# A nanobody against a TonB C-terminal domain-containing protein

The starting design was a 113-residue nanobody that laid its CDR2 along a strand of the target and rested against a neighboring helix. The target was a TonB C-terminal domain-containing protein from Alcaligenaceae, possibly just one domain of it.

Target sequence: MIKTIATTTLLVAFLGINVAHADTDKNHEQLNQTILECAHAKLHFAYRQDNLKAHYEVLVDDKLQASDAQITHPSGEKAFDQAVIKALKDCPKYPEALRNSRFNGVFKYTR

Starting nanobody: DVQLQASGGGSVQAGGSLRLSCVASQNIVDKAYLGWYRQVPGSQRERVALIHDRFESYAGSVEGRFTISRDNAKNSIYLQMNNLKPEDSAVYYCRASYRGSYWGQGTQVTVSS

Predicted starting complex, target first:
Amino acid sequence: MIKTIATTTLLVAFLGINVAHADTDKNHEQLNQTILECAHAKLHFAYRQDNLKAHYEVLVDDKLQASDAQITHPSGEKAFDQAVIKALKDCPKYPEALRNSRFNGVFKYTR
Amino acid sequence: DVQLQASGGGSVQAGGSLRLSCVASQNIVDKAYLGWYRQVPGSQRERVALIHDRFESYAGSVEGRFTISRDNAKNSIYLQMNNLKPEDSAVYYCRASYRGSYWGQGTQVTVSS
């Protein structure tokens, strides 16, 4: 009984203390930073010389994954466009604040 | 430990320009993930622009108007902001991620219509 109560309280306290004491703004900030840096870290592209610019849109589902990622204005180099889409889809978890939402942006490649 | 000092904020009329600067205390600008973020009171801090290696990225709302850049010799990153809109009013923060996560102090940008 005491161990069961302590275990339940301890598990909730560990998860609750970390989550509750980790400021909601700080948690969202860390996740946002991770996604931005994650996409850059997942972007693998080797091209000799070009100023490439791809516009994209991402739909984030209820599992915090990119349910869709598409190029809305192509760069002119299909390999770069495909690398951008792959990078956005390879990020394993988007921030909670983006659940069931869409966002857009631009990736540029400069030699 | 890296320290970042942001500057260049101010008040400007819509359509105007500002250039934000962020100086790093260590020579990491050529290696780090470097970015600008902004925050309006009551909202989450949102991405504006990031640069790493040969790649830049921008929020769609600032594309074509804002440009991130870096100068390794000056250990600095910049945000050139053109055609400013009232919606761009926020506190702007620079960030570096290199063996740690570091944030600059905010610099206020206020755009009046």
């Amino acid at each position: 009984m005491i161990k069961t109560i302590a275990t339940t309280t301890l598990l909730v306290a560990f998860l609750g203390i970390n989550v509750a004491h980790a400021d909601t703004d700080k948690n969202h900030e860390q996740l946002n930073q991770t996604i931005l840096e994650c996409a850059h870290a997942k972007l693998h592209f080797a091209y000799r010389q070009d100023n490439l610019k791809a516009h994209y849109e991402v739909l984030v589902d209820d599992k915090l994954q990119a349910s869709d990622a598409q190029i809305t204005h192509p760069s002119g180099e299909k390999a770069f466009d495909q690398a951008v889409i792959k990078a956005l889809k390879d990020c394993p978890k988007y921030p909670e604040a983006l659940r069931n939402s869409r966002f857009n942006g631009v990736f540029k490649y400069t030699r | 430990d890296v320290q970042l000092q942001a500057s260049g904020g101010g008040s400007v009329q819509a359509g105007g320009s500002l250039r934000l600067s962020c100086v790093a205390s260590q020579n990491i600008v050529d290696k780090a993930y470097l970015g600008w973020y902004r925050q309006v009171p009551g909202s989450q801090r949102e991405r504006v622009a990031l640069i790493h290696d040969r790649f830049e990225s921008y929020a769609g709302s600032v594309e074509g108007r804002f440009t991130i850049s870096r100068d390794n010799a000056k250990n600095s990153i910049y945000l050139q902001m053109n055609n400013l809109k009232p919606e761009d009013s926020a506190v702007y923060y620079c960030r570096a991620s290199y063996r740690g996560s570091y944030w600059g102090q905010g610099t206020q940008v206020t755009v009046s219509s």

Nothing was measured in the laboratory: every structure was modelled, and every outcome was judged from the predicted interface. Numbering runs sequentially along each chain and follows no antibody scheme.

Binder residues R54, E56, Y58 and G60 formed backbone hydrogen bonds with target T110, K108, V106 and N104, respectively, much as adjacent strands do in a β-sheet. Between them, binder F55 lay against target L43, F45, F80 and Y109, and binder S57 hydrogen-bonded to target H40. The binder's Y33, R47 and L50 covered the helix carrying L36, E37 and H40. Salt bridges joined binder R95 to target E37 and binder E63 to target K53.

Each variant was made from the best design so far, the current lead, and compared with it. All replacements were in the binder.

## The CDR2 strand and the adjacent helix

The replacement E56D left predicted binding about the same. Aspartate kept the backbone hydrogen bond to target K108 and also packed against that residue. A main-chain bond does not depend directly on side-chain length, which may explain the tolerance. The starting design remained the lead.

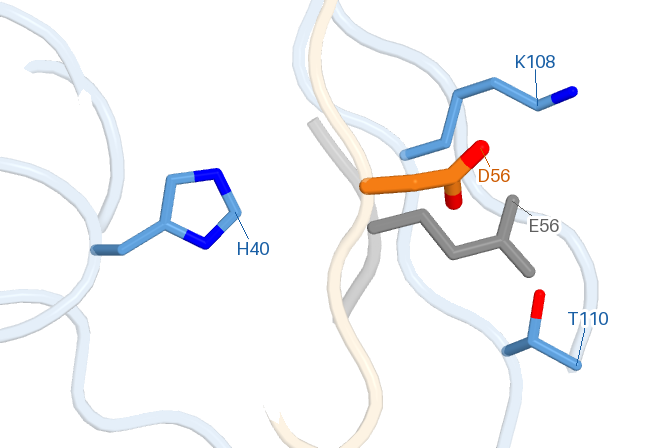
E56D near target H40, K108 and T110, with the old side chain gray, the new one orange and target residues blue. The close-ups each come from a single predicted structure, whose polar contacts are dashed; the text counts only contacts that most of the models share.

Together, K31R, L50A and E56L were predicted to improve binding. Position 31 in CDR1 made no persistent target contact as either residue. At position 50, leucine had touched target L36, E37 and H40, whereas alanine reached only L36. Leucine at 56 preserved the backbone bond to target K108. These contacts offered no clear reason for the gain, and no single replacement could be credited. All three were carried into the new lead.

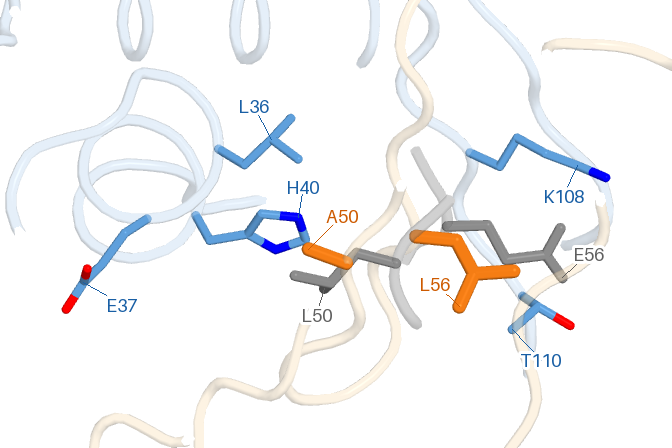
E56L and L50A with target L36, E37, H40, K108 and T110.

With S57W, the design was far less likely to bind, by the model. Serine had hydrogen-bonded to target H40 while nestling against H40 and F107, but tryptophan yielded no reliable bound structure. Its large indole ring probably could not fit where the binder strand met the target helix. The lead kept serine.

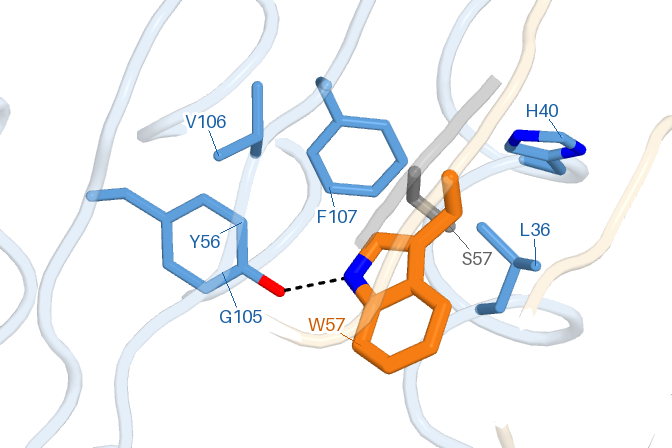
S57W among target L36, H40, Y56 and F107.

Y33K, in CDR1, also ranked far lower and was discarded. In the lead, the tyrosine lay across target L36, E37 and H40; with lysine, the model could not place the binder with confidence. A positive charge near E37 might seem attractive, but a thin, flexible chain was presumably a poor substitute for a broad ring on this helix surface.

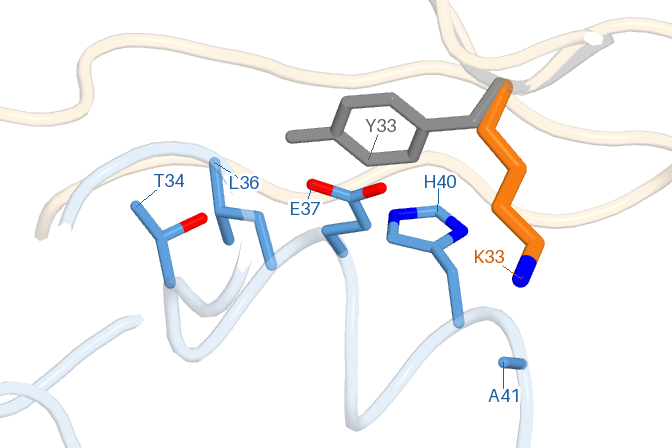
Y33K laid onto the earlier design's pose, beside target L36, E37 and H40.

Y58P was computed to be strongly unfavorable. Tyrosine had supplied a backbone hydrogen bond to target V106 and side-chain contact with K108, and no dependable complex emerged with proline. Because proline lacks an amide hydrogen and restricts the backbone, it probably disrupted the strand pairing. The lead was unchanged.

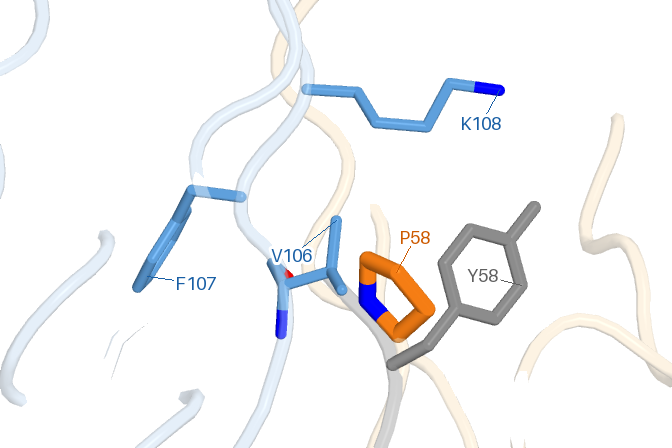
Y58P superimposed on the earlier pose, next to target V106, F107 and K108.

The R54V variant was a much poorer predicted binder and was set aside. Arginine had rested against target Y109 and R111 while its backbone bonded to T110. With valine, the binding arrangement became uncertain. The short, branched side chain may have lacked the reach to cover the target here, or may have distorted this part of CDR2.

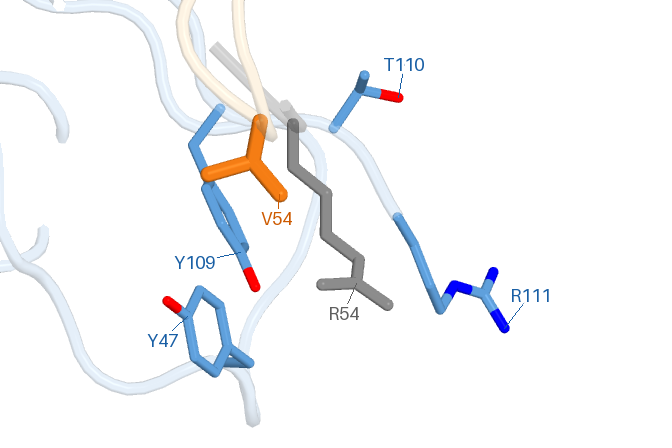
R54V overlaid on the earlier pose, with target Y109, T110 and R111.

## Ring contacts on the strand and helix

Y58W was predicted to improve binding and became the current lead. Tryptophan retained the backbone bond to target V106 and spread over K53, V106 and K108, where tyrosine had packed only on K108. The binder shifted, and its E63 lost contact with target V106. The larger ring plausibly suited the nonpolar surface formed by the valine and the hydrocarbon stems of the lysines.

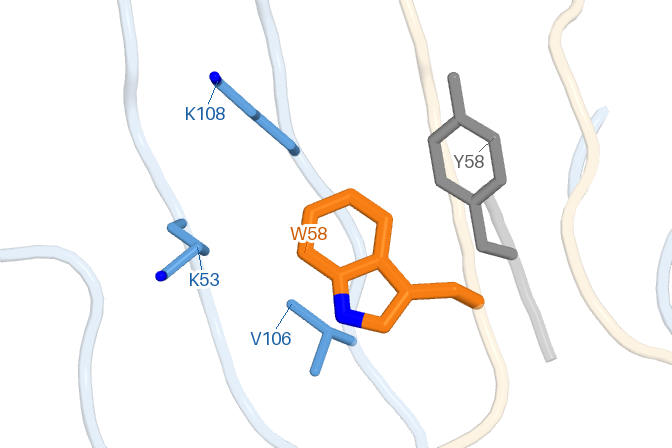
Y58W against target K53, V106 and K108.

Y33N ranked lower than this lead and was not kept. Asparagine only grazed target E37 and H40 and no longer reached L36. Elsewhere, binder R47 gained a hydrogen bond to target Y56 but lost its contacts with F103 and the N104 backbone, and binder S97 lost its hydrogen bond to target E37. A small amide apparently covered too little of the helix to hold the surrounding contacts in place.

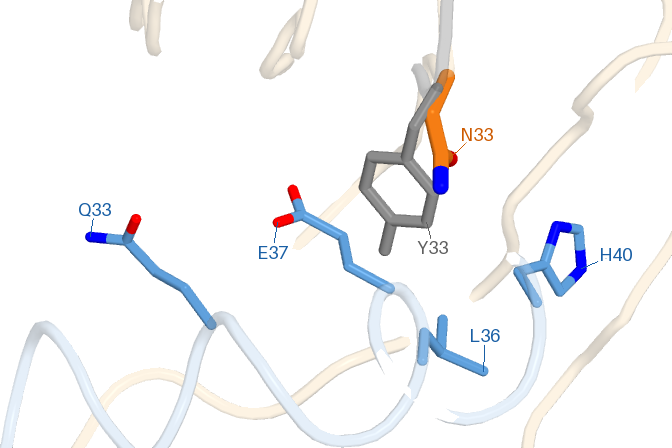
Y33N near target Q33, L36, E37 and H40.

W58I was predicted to impair binding. The backbone bond to target V106 survived, but the side-chain packing on K53, V106 and K108 disappeared. The binder moved and its E63 regained contact with target V106, without making up the loss. Hydrophobicity alone seemed insufficient at a position better served by a wide ring, and tryptophan stayed.

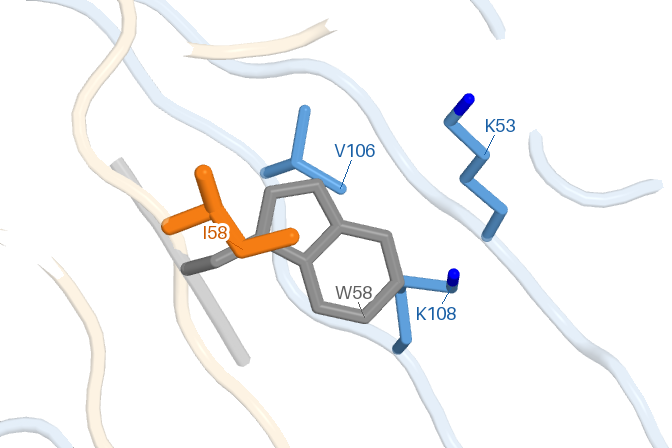
W58I with target K53, V106 and K108.

## CDR3 and the central CDR2 contacts

The combination of H52E, S57T and R95S ranked far lower and was rejected. In the lead, H52 and S57 both met target H40, while R95 in CDR3 formed the salt bridge to target E37. The variant had no trustworthy docked structure. Added charge at 52, branching at 57 and loss of the salt bridge could each have contributed, and this variant could not separate them.

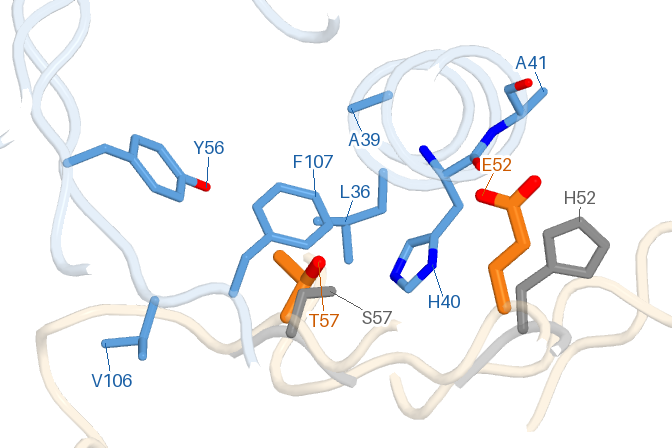
S57T and H52E laid onto the earlier pose, around target L36, H40 and F107.

On its own, R95S was computed to be unfavorable, though less severely than the triple replacement. Serine gave up the salt bridge to target E37 and merely brushed N32. The binder settled differently, bringing its W103 against target L31. The result suggested that the charge pair mattered, but also that H52E, S57T or both had added to the previous drop. The lead retained R95.

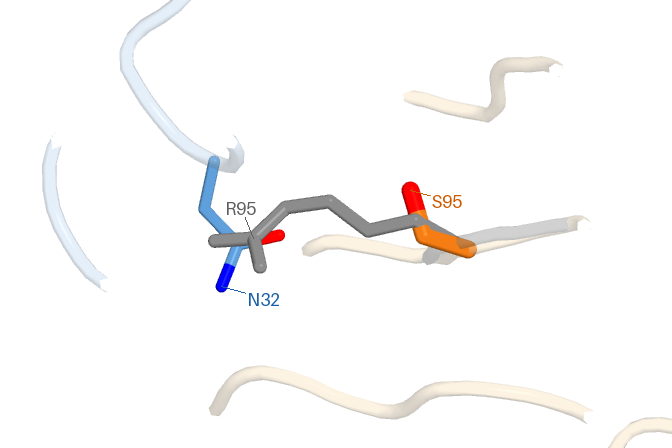
R95S near target N32, with the old binder laid onto the new pose.

R99K made essentially no difference to predicted binding and was not adopted. Neither residue at this CDR3 position held a lasting contact with the target, so the exchange of one positive side chain for another had little to disturb.

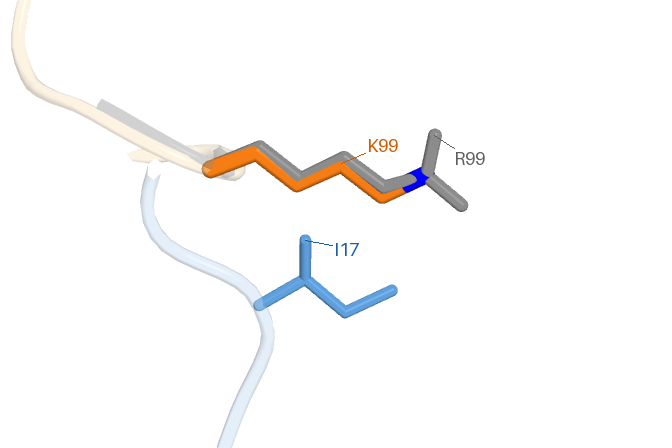
R99K and target I17, with the old binder superimposed on the new pose.

A variant combining A50L, S57D and W58Y ranked about level with the lead. Leucine at 50 touched target L36, as alanine had. Aspartate at 57 stayed against target F107 but hydrogen-bonded to Y56 instead of H40. Tyrosine at 58 kept the backbone bond to target V106 and packed only on K108.

The binder also shifted. Its Q44 met target A97, its R47 traded target L36 for I35 and a hydrogen bond to Y56, and its F55 lost target F45 and F80. Gains and losses may have cancelled, so no individual replacement could be called neutral. Position 57 could nevertheless accept another small polar residue in this setting. The lead stood.

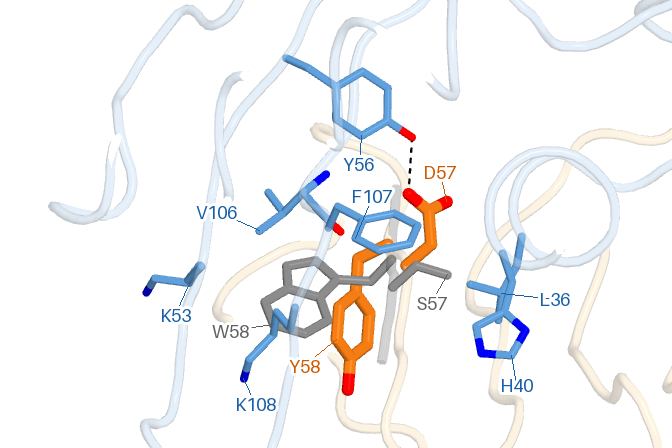
W58Y and S57D among target H40, K53, Y56, V106, F107 and K108.

R95K left the ranking practically unchanged. Lysine preserved the salt bridge to target E37, and binder Y37 gained a hydrogen bond to target T34. Set beside the serine result, this suggested that position 95 needed a long, positively charged side chain more than arginine in particular. With no clear gain, R95 was retained.

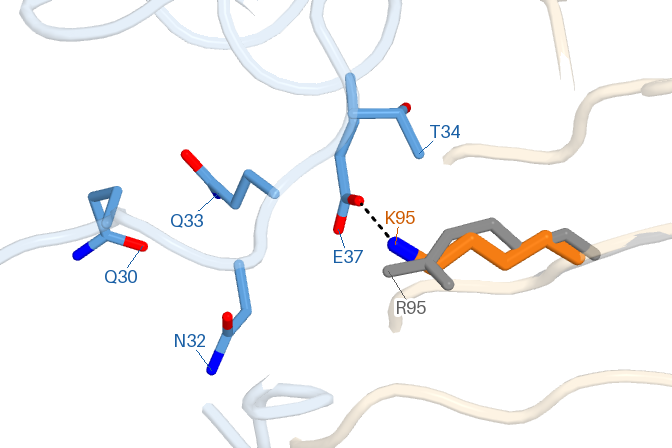
R95K with target N32, Q33, T34 and E37.

## Side chains around target H40 and L43

S57L was predicted to impair binding severely. The model found no convincing complex once leucine replaced the serine beside target H40 and F107. Leucine was both bulkier and unable to form a side-chain hydrogen bond, and either property could have counted against it. Serine remained.

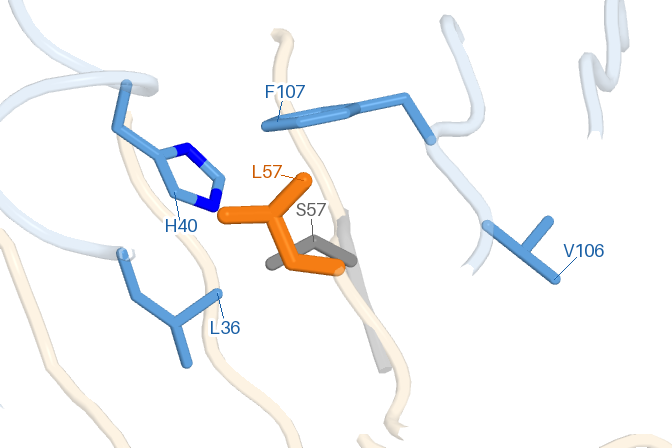
S57L overlaid on the earlier pose, with target L36, H40, V106 and F107.

Y33T gave a poorer predicted binder and was dropped. Threonine touched target E37 but lost L36 and H40, and the binder changed position. Keeping a hydroxyl did not compensate for removing the ring. Along with lysine and asparagine, threonine pointed to broad coverage of the helix as the likely contribution of Y33.

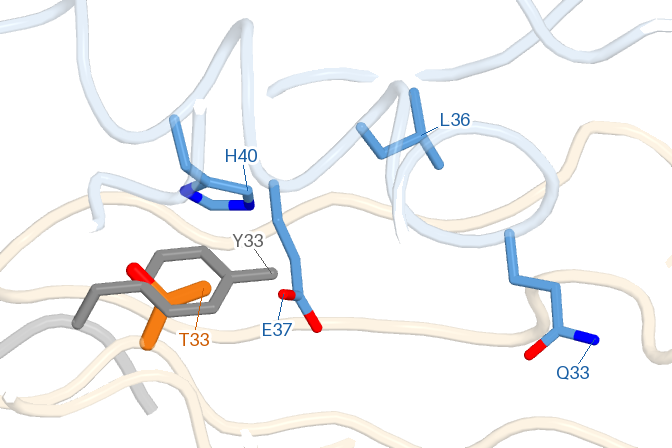
Y33T beside target L36, E37 and H40.

The F55Y variant was more likely to bind, by the model, and became the lead. The ring still lay against target L43, F80 and Y109, while packing on F45 gave way to a hydrogen bond with the F45 backbone. Tyrosine probably suited this largely nonpolar pocket because it preserved the aromatic surface and brought a hydroxyl within reach of a main-chain partner.

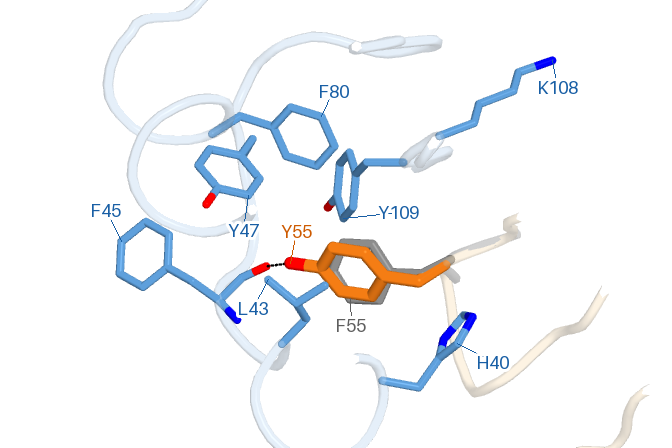
F55Y among target L43, F45, F80 and Y109, with the old binder laid onto the new pose.

S57F ranked far below the new lead and was not kept. The serine's contacts with target H40 and F107 were replaced by no arrangement the model could support. Although aromatic neighbors might appear to invite another ring, phenylalanine behaved like tryptophan and leucine, consistent with a cramped site that needed a polar group.

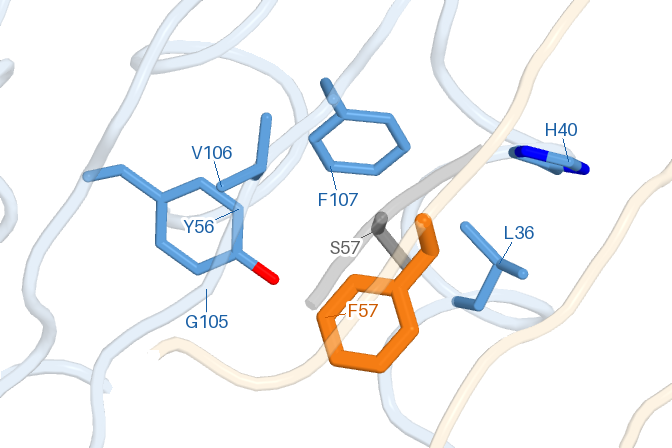
S57F near target L36, H40, Y56 and F107.

Made together, H52N, Y55R and L56V were computed to be highly unfavorable. In the lead, H52 touched target H40, Y55 filled the pocket by target L43, F80 and Y109, and L56 bonded through its backbone to target K108. The variant could not be positioned reliably. Putting a charged arginine into the nonpolar pocket was a plausible cause, but none of these replacements was tested alone, and none was carried forward.

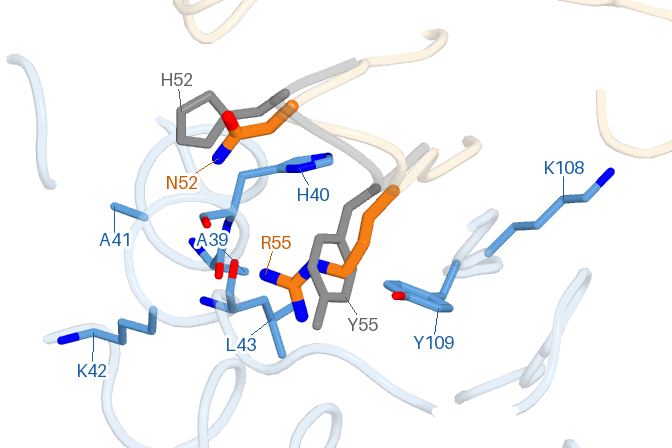
Y55R and H52N laid onto the earlier pose, near target H40, L43, K108 and Y109.

## The complete interface

The best design overall carried K31R, L50A, F55Y, E56L and Y58W. It was a far better predicted binder than the starting nanobody, and its interface was modelled with confidence.

Final nanobody: DVQLQASGGGSVQAGGSLRLSCVASQNIVDRAYLGWYRQVPGSQRERVAAIHDRYLSWAGSVEGRFTISRDNAKNSIYLQMNNLKPEDSAVYYCRASYRGSYWGQGTQVTVSS

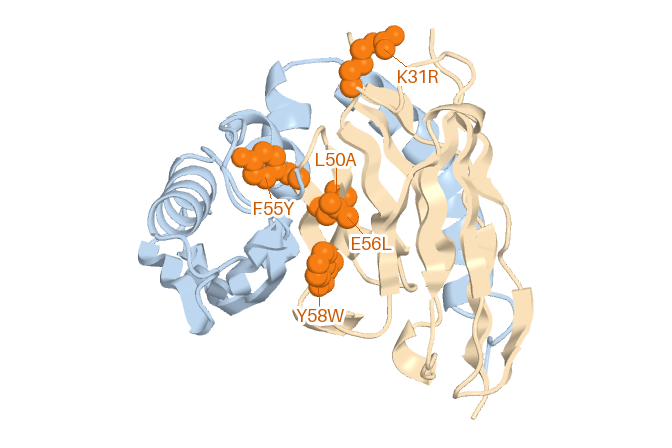
The whole final complex, with the target pale blue, the binder pale orange and side chains that differ from the start shown as orange spheres.

The predictions favored a binder that paired its backbone with the target strand from N104 to T110, using positions 54, 56, 58 and 60. Along that stretch, they preferred arginine to valine at 54, tyrosine at 55 for the target's L43, F80 and Y109 pocket and F45 backbone, and tryptophan at 58 over target K53, V106 and K108. Position 56 accepted several side chains. Position 57 favored a small polar residue, with serine best supported and aspartate tolerated alongside other replacements.

On the target helix, the predictions favored tyrosine at binder position 33 to cover L36, E37 and H40, and arginine or lysine at 95 to pair with E37. They argued against bulky hydrophobic residues at 57, proline in the paired strand, giving up the rings at 33 or 58, and removing the positive charge at 95.